The target is 2-amino-4-hydroxy-6-hydroxymethyldihydropteridine diphosphokinase from the Terrabacteria group.

Target sequence: MTRAYLSLGANIGDPEAQLVEALRRLAVSPGNRLAAVSSLYRTAPQGFTDQPDFLNCAVALDTALDPYALLALTQSVEAALGRVRTIRWGPRTIDIDILLHGEARLSDPRLTLPHPRMLERAFVLVPLLEVWQDGDGPAGISRAGLEARLGQLASQPVERVLDRASLLKRVQGVE

Starting binder sequence: RREDDYMMDPDDFIFFSNFFLGALEEAYEEGLISRERYESYRRLKLDYVNDYYRRRYEYERRR

Here is the predicted structure of the unmutated complex.
Amino acid sequence: MTRAYLSLGANIGDPEAQLVEALRRLAVSPGNRLAAVSSLYRTAPQGFTDQPDFLNCAVALDTALDPYALLALTQSVEAALGRVRTIRWGPRTIDIDILLHGEARLSDPRLTLPHPRMLERAFVLVPLLEVWQDGDGPAGISRAGLEARLGQLASQPVERVLDRASLLKRVQGVE
Amino acid sequence: RREDDYMMDPDDFIFFSNFFLGALEEAYEEGLISRERYESYRRLKLDYVNDYYRRRYEYERRR
């Protein structure tokens, strides 16, 4: 088993339901174990658009999938949720990004690890810090380092809208 | 490859894979198989799971 960290975001239709279903699908896949889930956060869309606010969360998985198999799983989940949404011609309803997969360092056009933009996004770092364990990931990534990067992103407000225990209960089907 | 147009549905794959892994773990916890046999069978199954998802990725790209 290898520790992986993923970021999830949705802003179309019922984004909370989409995120809960995506987390369920990731957790029940063979060779995966849900190690931790973050709180649910709201962030404003960037620019002058009239898009709905985003909901964001992070998950820590213990996985037997290698980075490319995990990528294939995340894309399958995105596709499945895009097909069952109420808007048949709408844009993709959910985004799932792999942030880290153990100590892997990849520079493939299809998959770059560590995720190239994770340190630039408060909506990634805030939930990630809730599920982060030091000693995970490649050398040079630590809670202190992630917190320092987050401190440089004060222009990106992130609002908690559902705590960790409540989100976990919804993923597990206990309310 | 004459079976390229067929791929097990992900929901069925998840169900049967988890059933196998659960039965394997139960057999180990009951002492019916050794730790070494358990780890060997589990590794082979998880290698197959990895292969399924890599093949699934190529299948989705071609649609």

Every structure and binding outcome described here comes from computation rather than experiment.

## Trial 1: E58N

The complex formed with the E58N binder is likely about as tight as with the parent, the best design so far. Binder E58, on helix 2, has no steady target contact, and asparagine only grazes target R110. Contacts shift elsewhere, including loss of the salt bridge from binder E60 to target R83, with no apparent net cost. The starting design remains the parent.

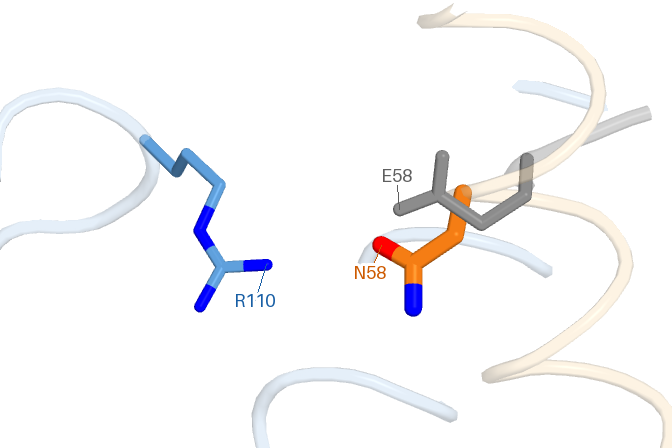
E58N near target R110, with the old side chain gray, the new one orange and target residues blue. Dashes in these pictures mark polar contacts in a single prediction; the description keeps to bonds found in a majority of the models.

## Trial 2: N50I

Consider N50I, which is predicted to worsen binding greatly. Binder N50, on helix 2, hydrogen-bonds to the backbone of target A64 and D66 and rests against L65 and A69. Isoleucine cannot form those bonds and may fit poorly beside the loop, although the variant has no reliable pose to confirm this. N50 stays.

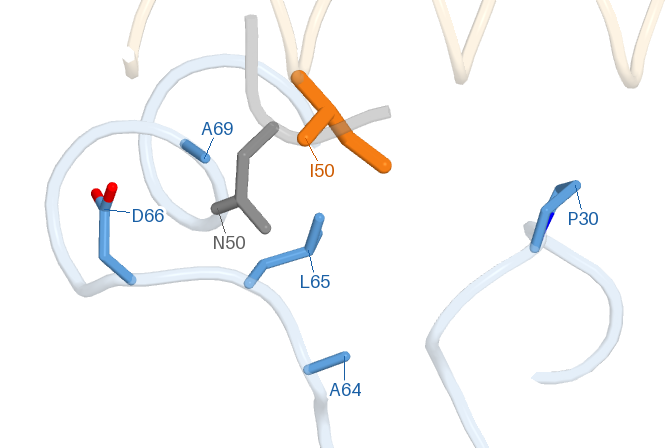
N50I with target P30, A64, L65, D66 and A69.

## Trial 3: R54D

R54D is predicted to reduce affinity relative to the parent. Binder R54 forms a salt bridge with target D66 and lies against A69. Aspartate would replace that attraction with repulsion, a plausible reason why the variant cannot be placed with confidence. Arginine is retained.

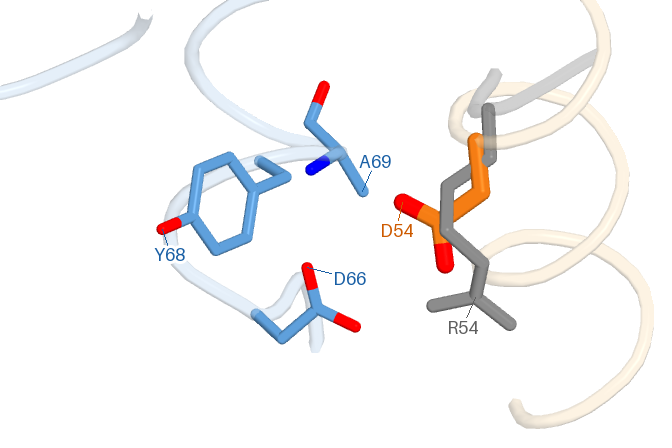
R54D with target D66, Y68 and A69.

## Trial 4: Y57D

For Y57D, the likely result is much worse binding. Binder Y57 lies across target A72, Q75 and R110, and no dependable pose emerges without it. A short carboxylate presumably cannot replace the ring's broad surface, even with a positive target residue nearby. The parent is unchanged.

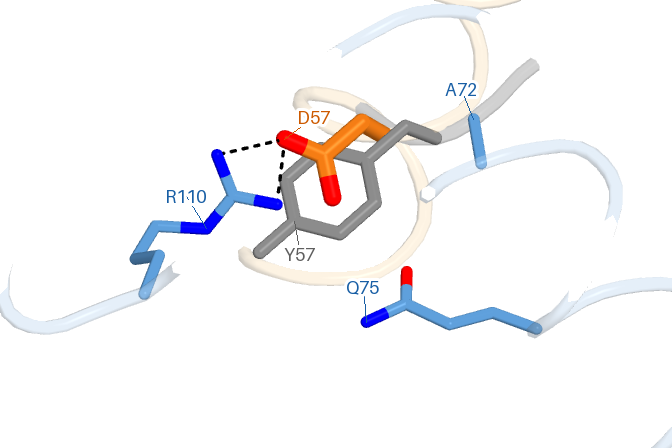
Y57D with target A72, Q75 and R110.

## Trial 5: N18W

N18W likely makes a far looser binder than the parent. Binder N18, on helix 1, hydrogen-bonds to the backbone of target V28 and touches P30. The variant's placement is uncertain, but an indole is probably too bulky to reproduce this close polar contact. The substitution is dropped.

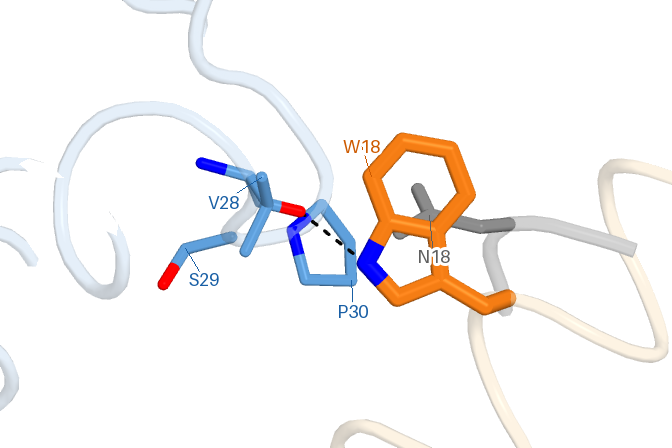
N18W with target V28, S29 and P30.

## Trial 6: D11L and R54M

With D11L and R54M in place, the binder is predicted to fall far short of the parent, and its pose is unresolved. Binder D11 only brushes target R25, while R54 pairs with target D66. Methionine keeps a long side chain but lacks the charge, so the loss is consistent with a role for that salt bridge, though D11L may share the blame. Neither is kept.

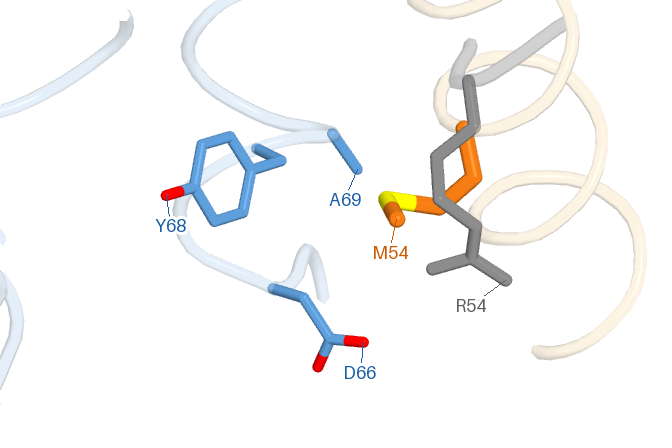
R54M with target D66, Y68 and A69.

## Trial 7: L21A and E58D

The complex carrying L21A and E58D is likely much looser than the parent's. Binder L21 makes only glancing contact with target P30 and G31, and binder E58 has no regular partner. These contacts do not explain why the pose becomes unreliable. Both substitutions could weaken the binder's own helices or core, and both are discarded.

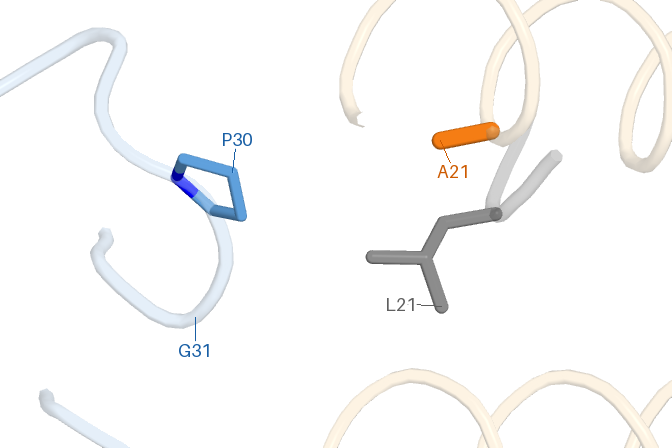
L21A with target P30 and G31.

## Trial 8: L46W and N50D

Consider L46W with N50D, a pair expected to worsen binding sharply. Binder L46 rests on target A64, next to the backbone bonds made by binder N50. Tryptophan may crowd this loop, while aspartate loses the amide donor and brings negative charge toward target D66. No credible pose emerges, the two effects cannot be separated, and the parent stands.

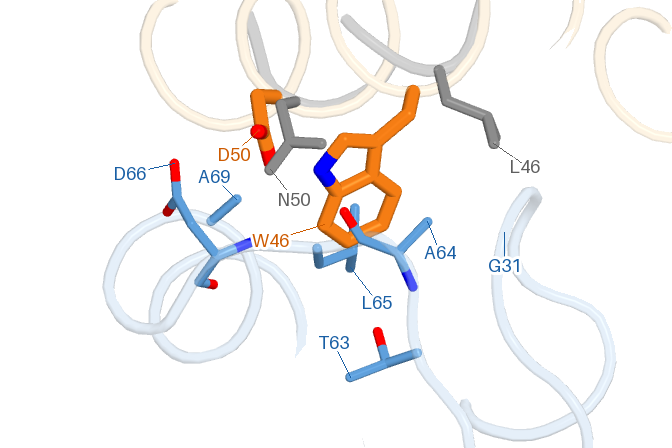
N50D and L46W laid onto the parent's pose, with target G31, T63, A64, L65, D66 and A69.

## Trial 9: N50V and E60A

N50V and E60A together are predicted to preserve affinity. Binder V50 still touches target L65 but gives up the backbone hydrogen bonds, and binder A60 exchanges the bridge to target R83 for marginal contact with R110. Meanwhile, binder Y53 gains target A72 and binder Y57 gains Y68 and L71, perhaps compensating.

The bonds from position 50 are therefore dispensable in this context. Isoleucine's poor showing may reflect its extra bulk, though E60A complicates the comparison. The pair is not adopted.

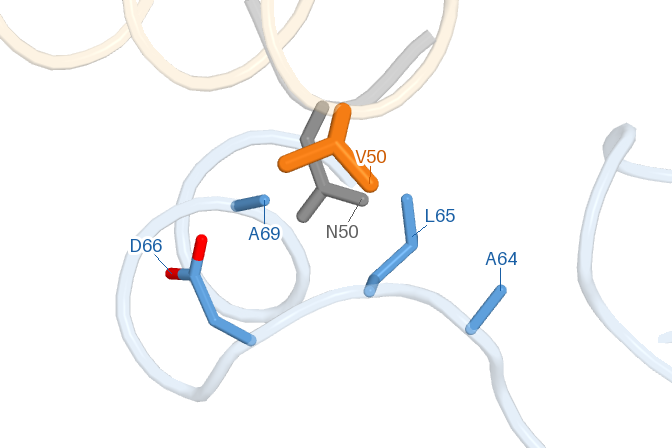
N50V with target A64, L65, D66 and A69.

## Trial 10: F13Y

In brief, F13Y likely means worse binding. Binder F13, on helix 1, scarcely reaches target P30, yet adding a hydroxyl leaves the pose uncertain. So slight a contact offers little explanation, although a polar group might be awkward in nonpolar surroundings. Phenylalanine remains.

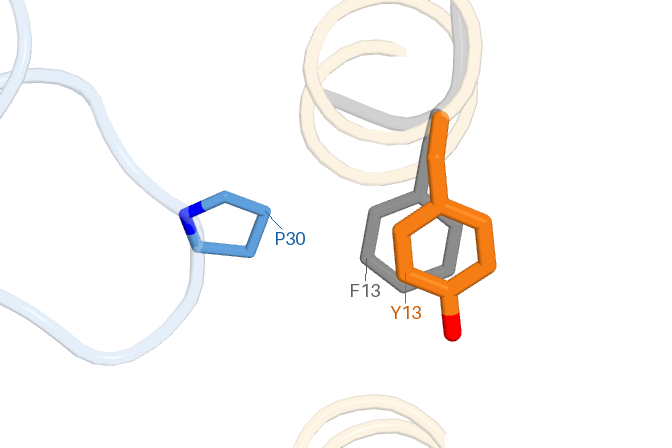
F13Y with target P30.

## Trial 11: S17Y and R56S

S17Y and R56S likely make the binder much looser than the parent, with no trustworthy pose. Binder S17 sits against target P30, whereas binder R56 only skims target S76. Crowding of the proline by a large ring is the more obvious explanation, but neither substitution is tested alone. Both are set aside.

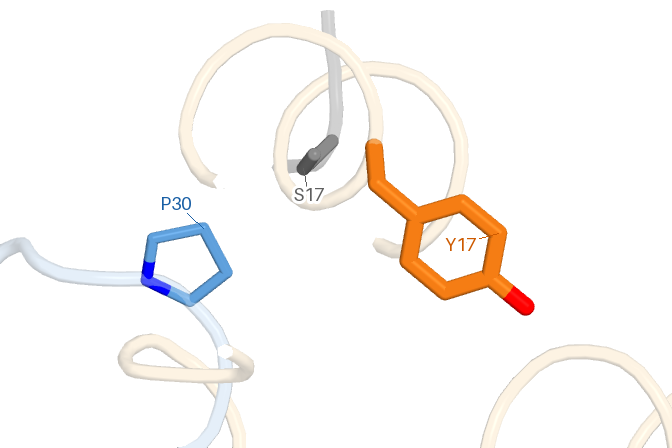
S17Y laid onto the parent's pose, with target P30.

## Trial 12: N18P

With N18P in place, the binder is expected to underperform the parent by a wide margin. Proline removes the side-chain hydrogen bond to the backbone of target V28 and may also distort the binder's helix 1. Either could account for the lack of a convincing pose. N18 is retained.

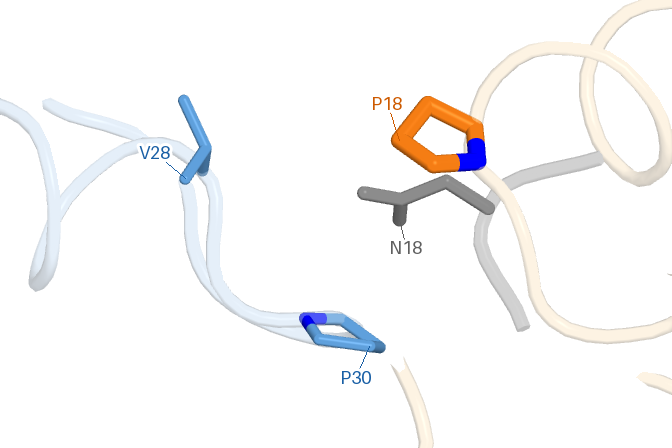
N18P laid onto the parent's pose, with target V28 and P30.

## Trial 13: R2N and I14V

The complex formed with R2N and I14V is likely much tighter than the parent's. Binder position 2, in a loop, has no steady target contact before or after. On helix 1, I14 touches target V28 and P30, whereas the shorter valine touches only P30. Elsewhere, binder Y53 gains target A72 and binder Y57 gains L71, while some other packing is lost.

A smaller residue at 14 may let the helices settle differently, but the contacts do not clearly explain so large a gain, and neither substitution can be credited alone. This variant becomes the parent.

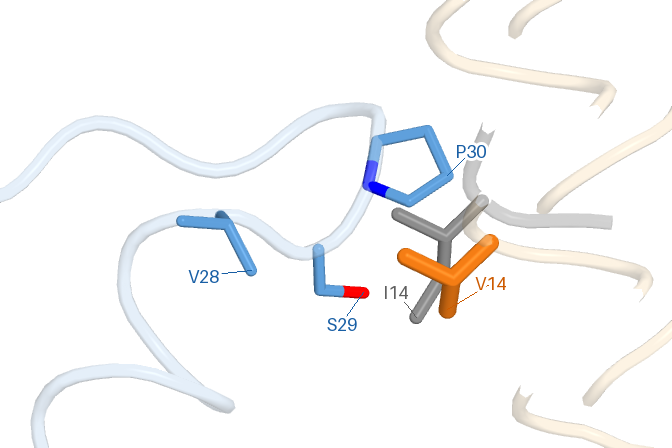
I14V with target V28, S29 and P30.

## Trial 14: Y53W

Consider Y53W, which is predicted to improve binding. In the parent, binder Y53 lies on a nonpolar patch formed by target L65, A69, A72 and L73. Tryptophan keeps these contacts and extends to target S76, while binder N18 regains contact with target P30. The larger ring probably covers the patch more completely. Y53W joins R2N and I14V in the new parent.

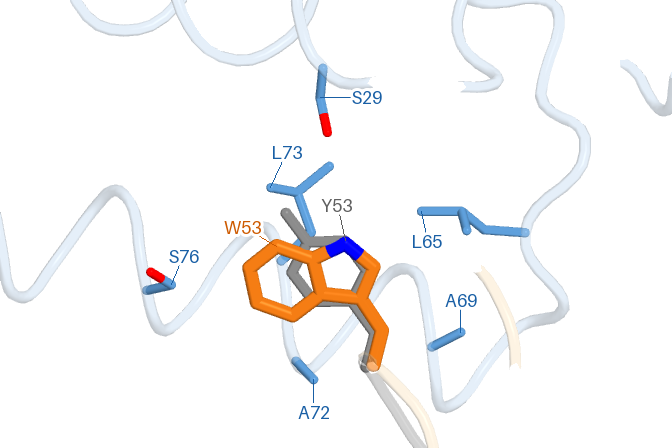
Y53W with target S29, L65, A69, A72, L73 and S76.

## Trial 15: N50E and Y57E

N50E and Y57E are predicted to reduce affinity severely. Binder N50 now hydrogen-bonds to both the backbone and side chain of target D66, and binder Y57 covers target L71, A72 and R110. The glutamates would put like charge beside D66 and remove an aromatic surface. Either could explain the indeterminate pose, and neither is carried forward.

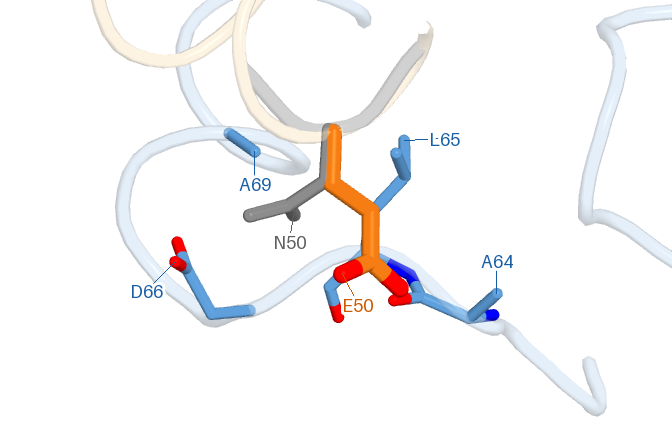
N50E laid onto the parent's pose, with target A64, L65, D66 and A69.

## Trial 16: D11E

The short verdict on D11E is that binding likely does not change. In the current parent, binder D11 forms a salt bridge with target R25, and glutamate preserves it. A flexible arginine can presumably reach a carboxylate on either length of side chain. The parent keeps D11.

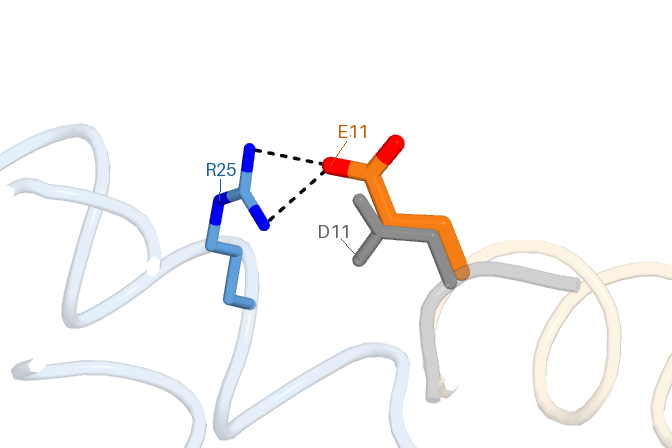
D11E with target R25.

## Trial 17: S17D and V49Q

S17D and V49Q likely yield a far looser binder than the parent. Binder S17 and V49 meet target P30 from different helices. The proline ring offers no hydrogen-bonding partner to a carboxylate or an amide, so burying either may be costly. The pose is not dependable, individual effects are unknown, and both substitutions are rejected.

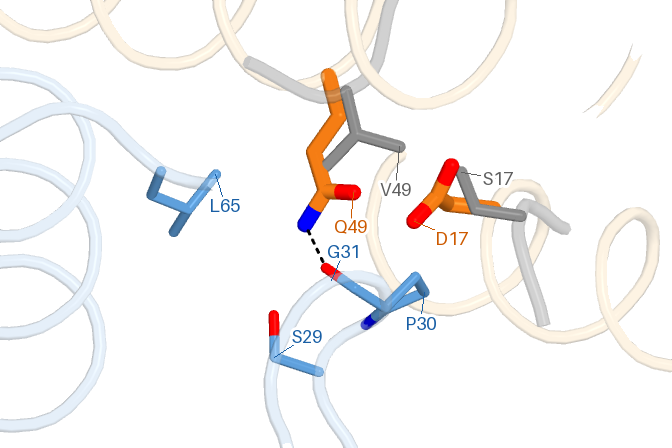
V49Q and S17D with target S29, P30, G31 and L65.

## Trial 18: N18K and R42Q

With N18K and R42Q in place, the binder is predicted to underperform the parent. Binder K18 lies against target V28 and P30 but loses asparagine's hydrogen bond to the V28 backbone. Binder Q42 gives up only a faint contact with target M1. The missing bond is the likelier cause, consistent with the other substitutions at 18, although it is not isolated here. The parent stays.

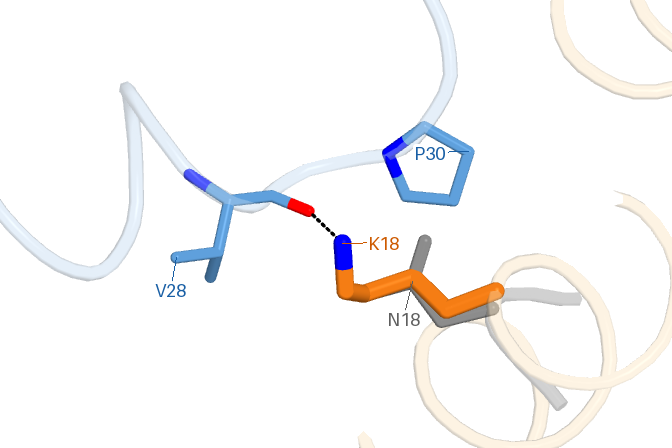
N18K with target V28 and P30.

## Trial 19: R42V and V49Y

The complex bearing R42V and V49Y is likely much looser than the parent's. Binder V42 loses the marginal contact with target M1, and binder Y49 touches target P30 just as valine does. The contacts alone do not explain the drop. Tyrosine may be too large here, or β-branched valine may weaken helix 2 at position 42. Neither is retained.

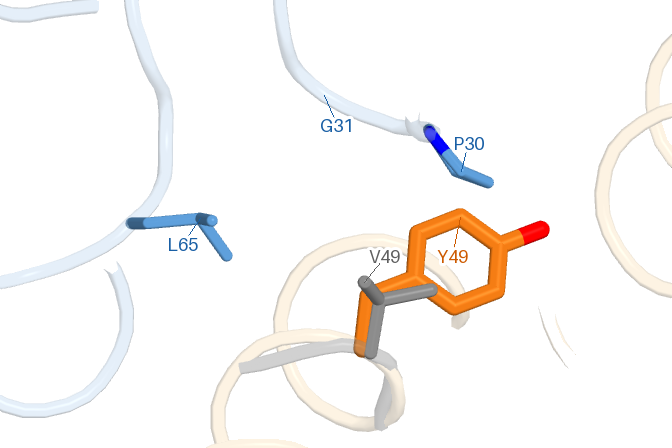
V49Y with target P30, G31 and L65.

## What the predictions favor

The best design carries R2N, I14V and Y53W, and is predicted to bind far better than the starting design, with a confidently modelled interface.

Final binder sequence: RNEDDYMMDPDDFVFFSNFFLGALEEAYEEGLISRERYESYRRLKLDYVNDYWRRRYEYERRR

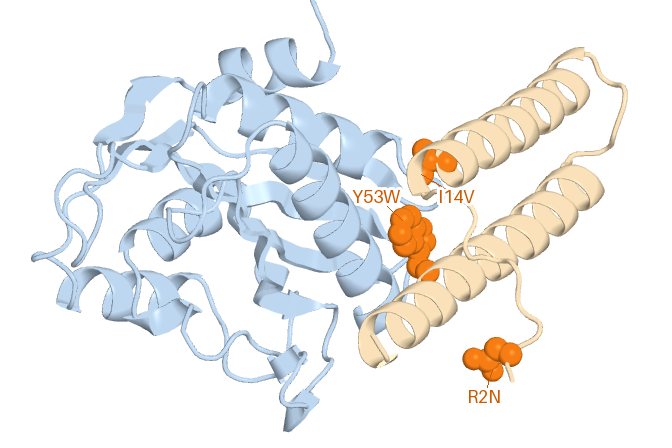
The final complex, with the target pale blue, the binder pale orange and side chains that differ from the start as orange spheres.

Around target P30, the predictions favor compact, uncharged side chains: binder V14, S17 and V49, together with N18, whose amide reaches the backbone of target V28. Bulkier or more polar residues at 17 and 49 fare badly, although always in paired substitutions, and every replacement tried at 18 lowers predicted affinity.

Along the target surface from L65 to S76, the predictions favor aromatic side chains. Tryptophan at binder position 53 gives the only gain traceable to a single substitution, and Y57 extends the packing to target L71, A72 and R110. Near target A64 and D66, the favored binder residues are leucine at 46, a small neutral residue at 50 (asparagine, or valine alongside E60A) and arginine at 54. Either acidic residue at binder position 11 pairs with target R25.

The predictions argue against acidic residues at binder positions 50, 54 and 57, against crowding target P30, and against assuming that residues with little target contact, such as binder F13, are free to change.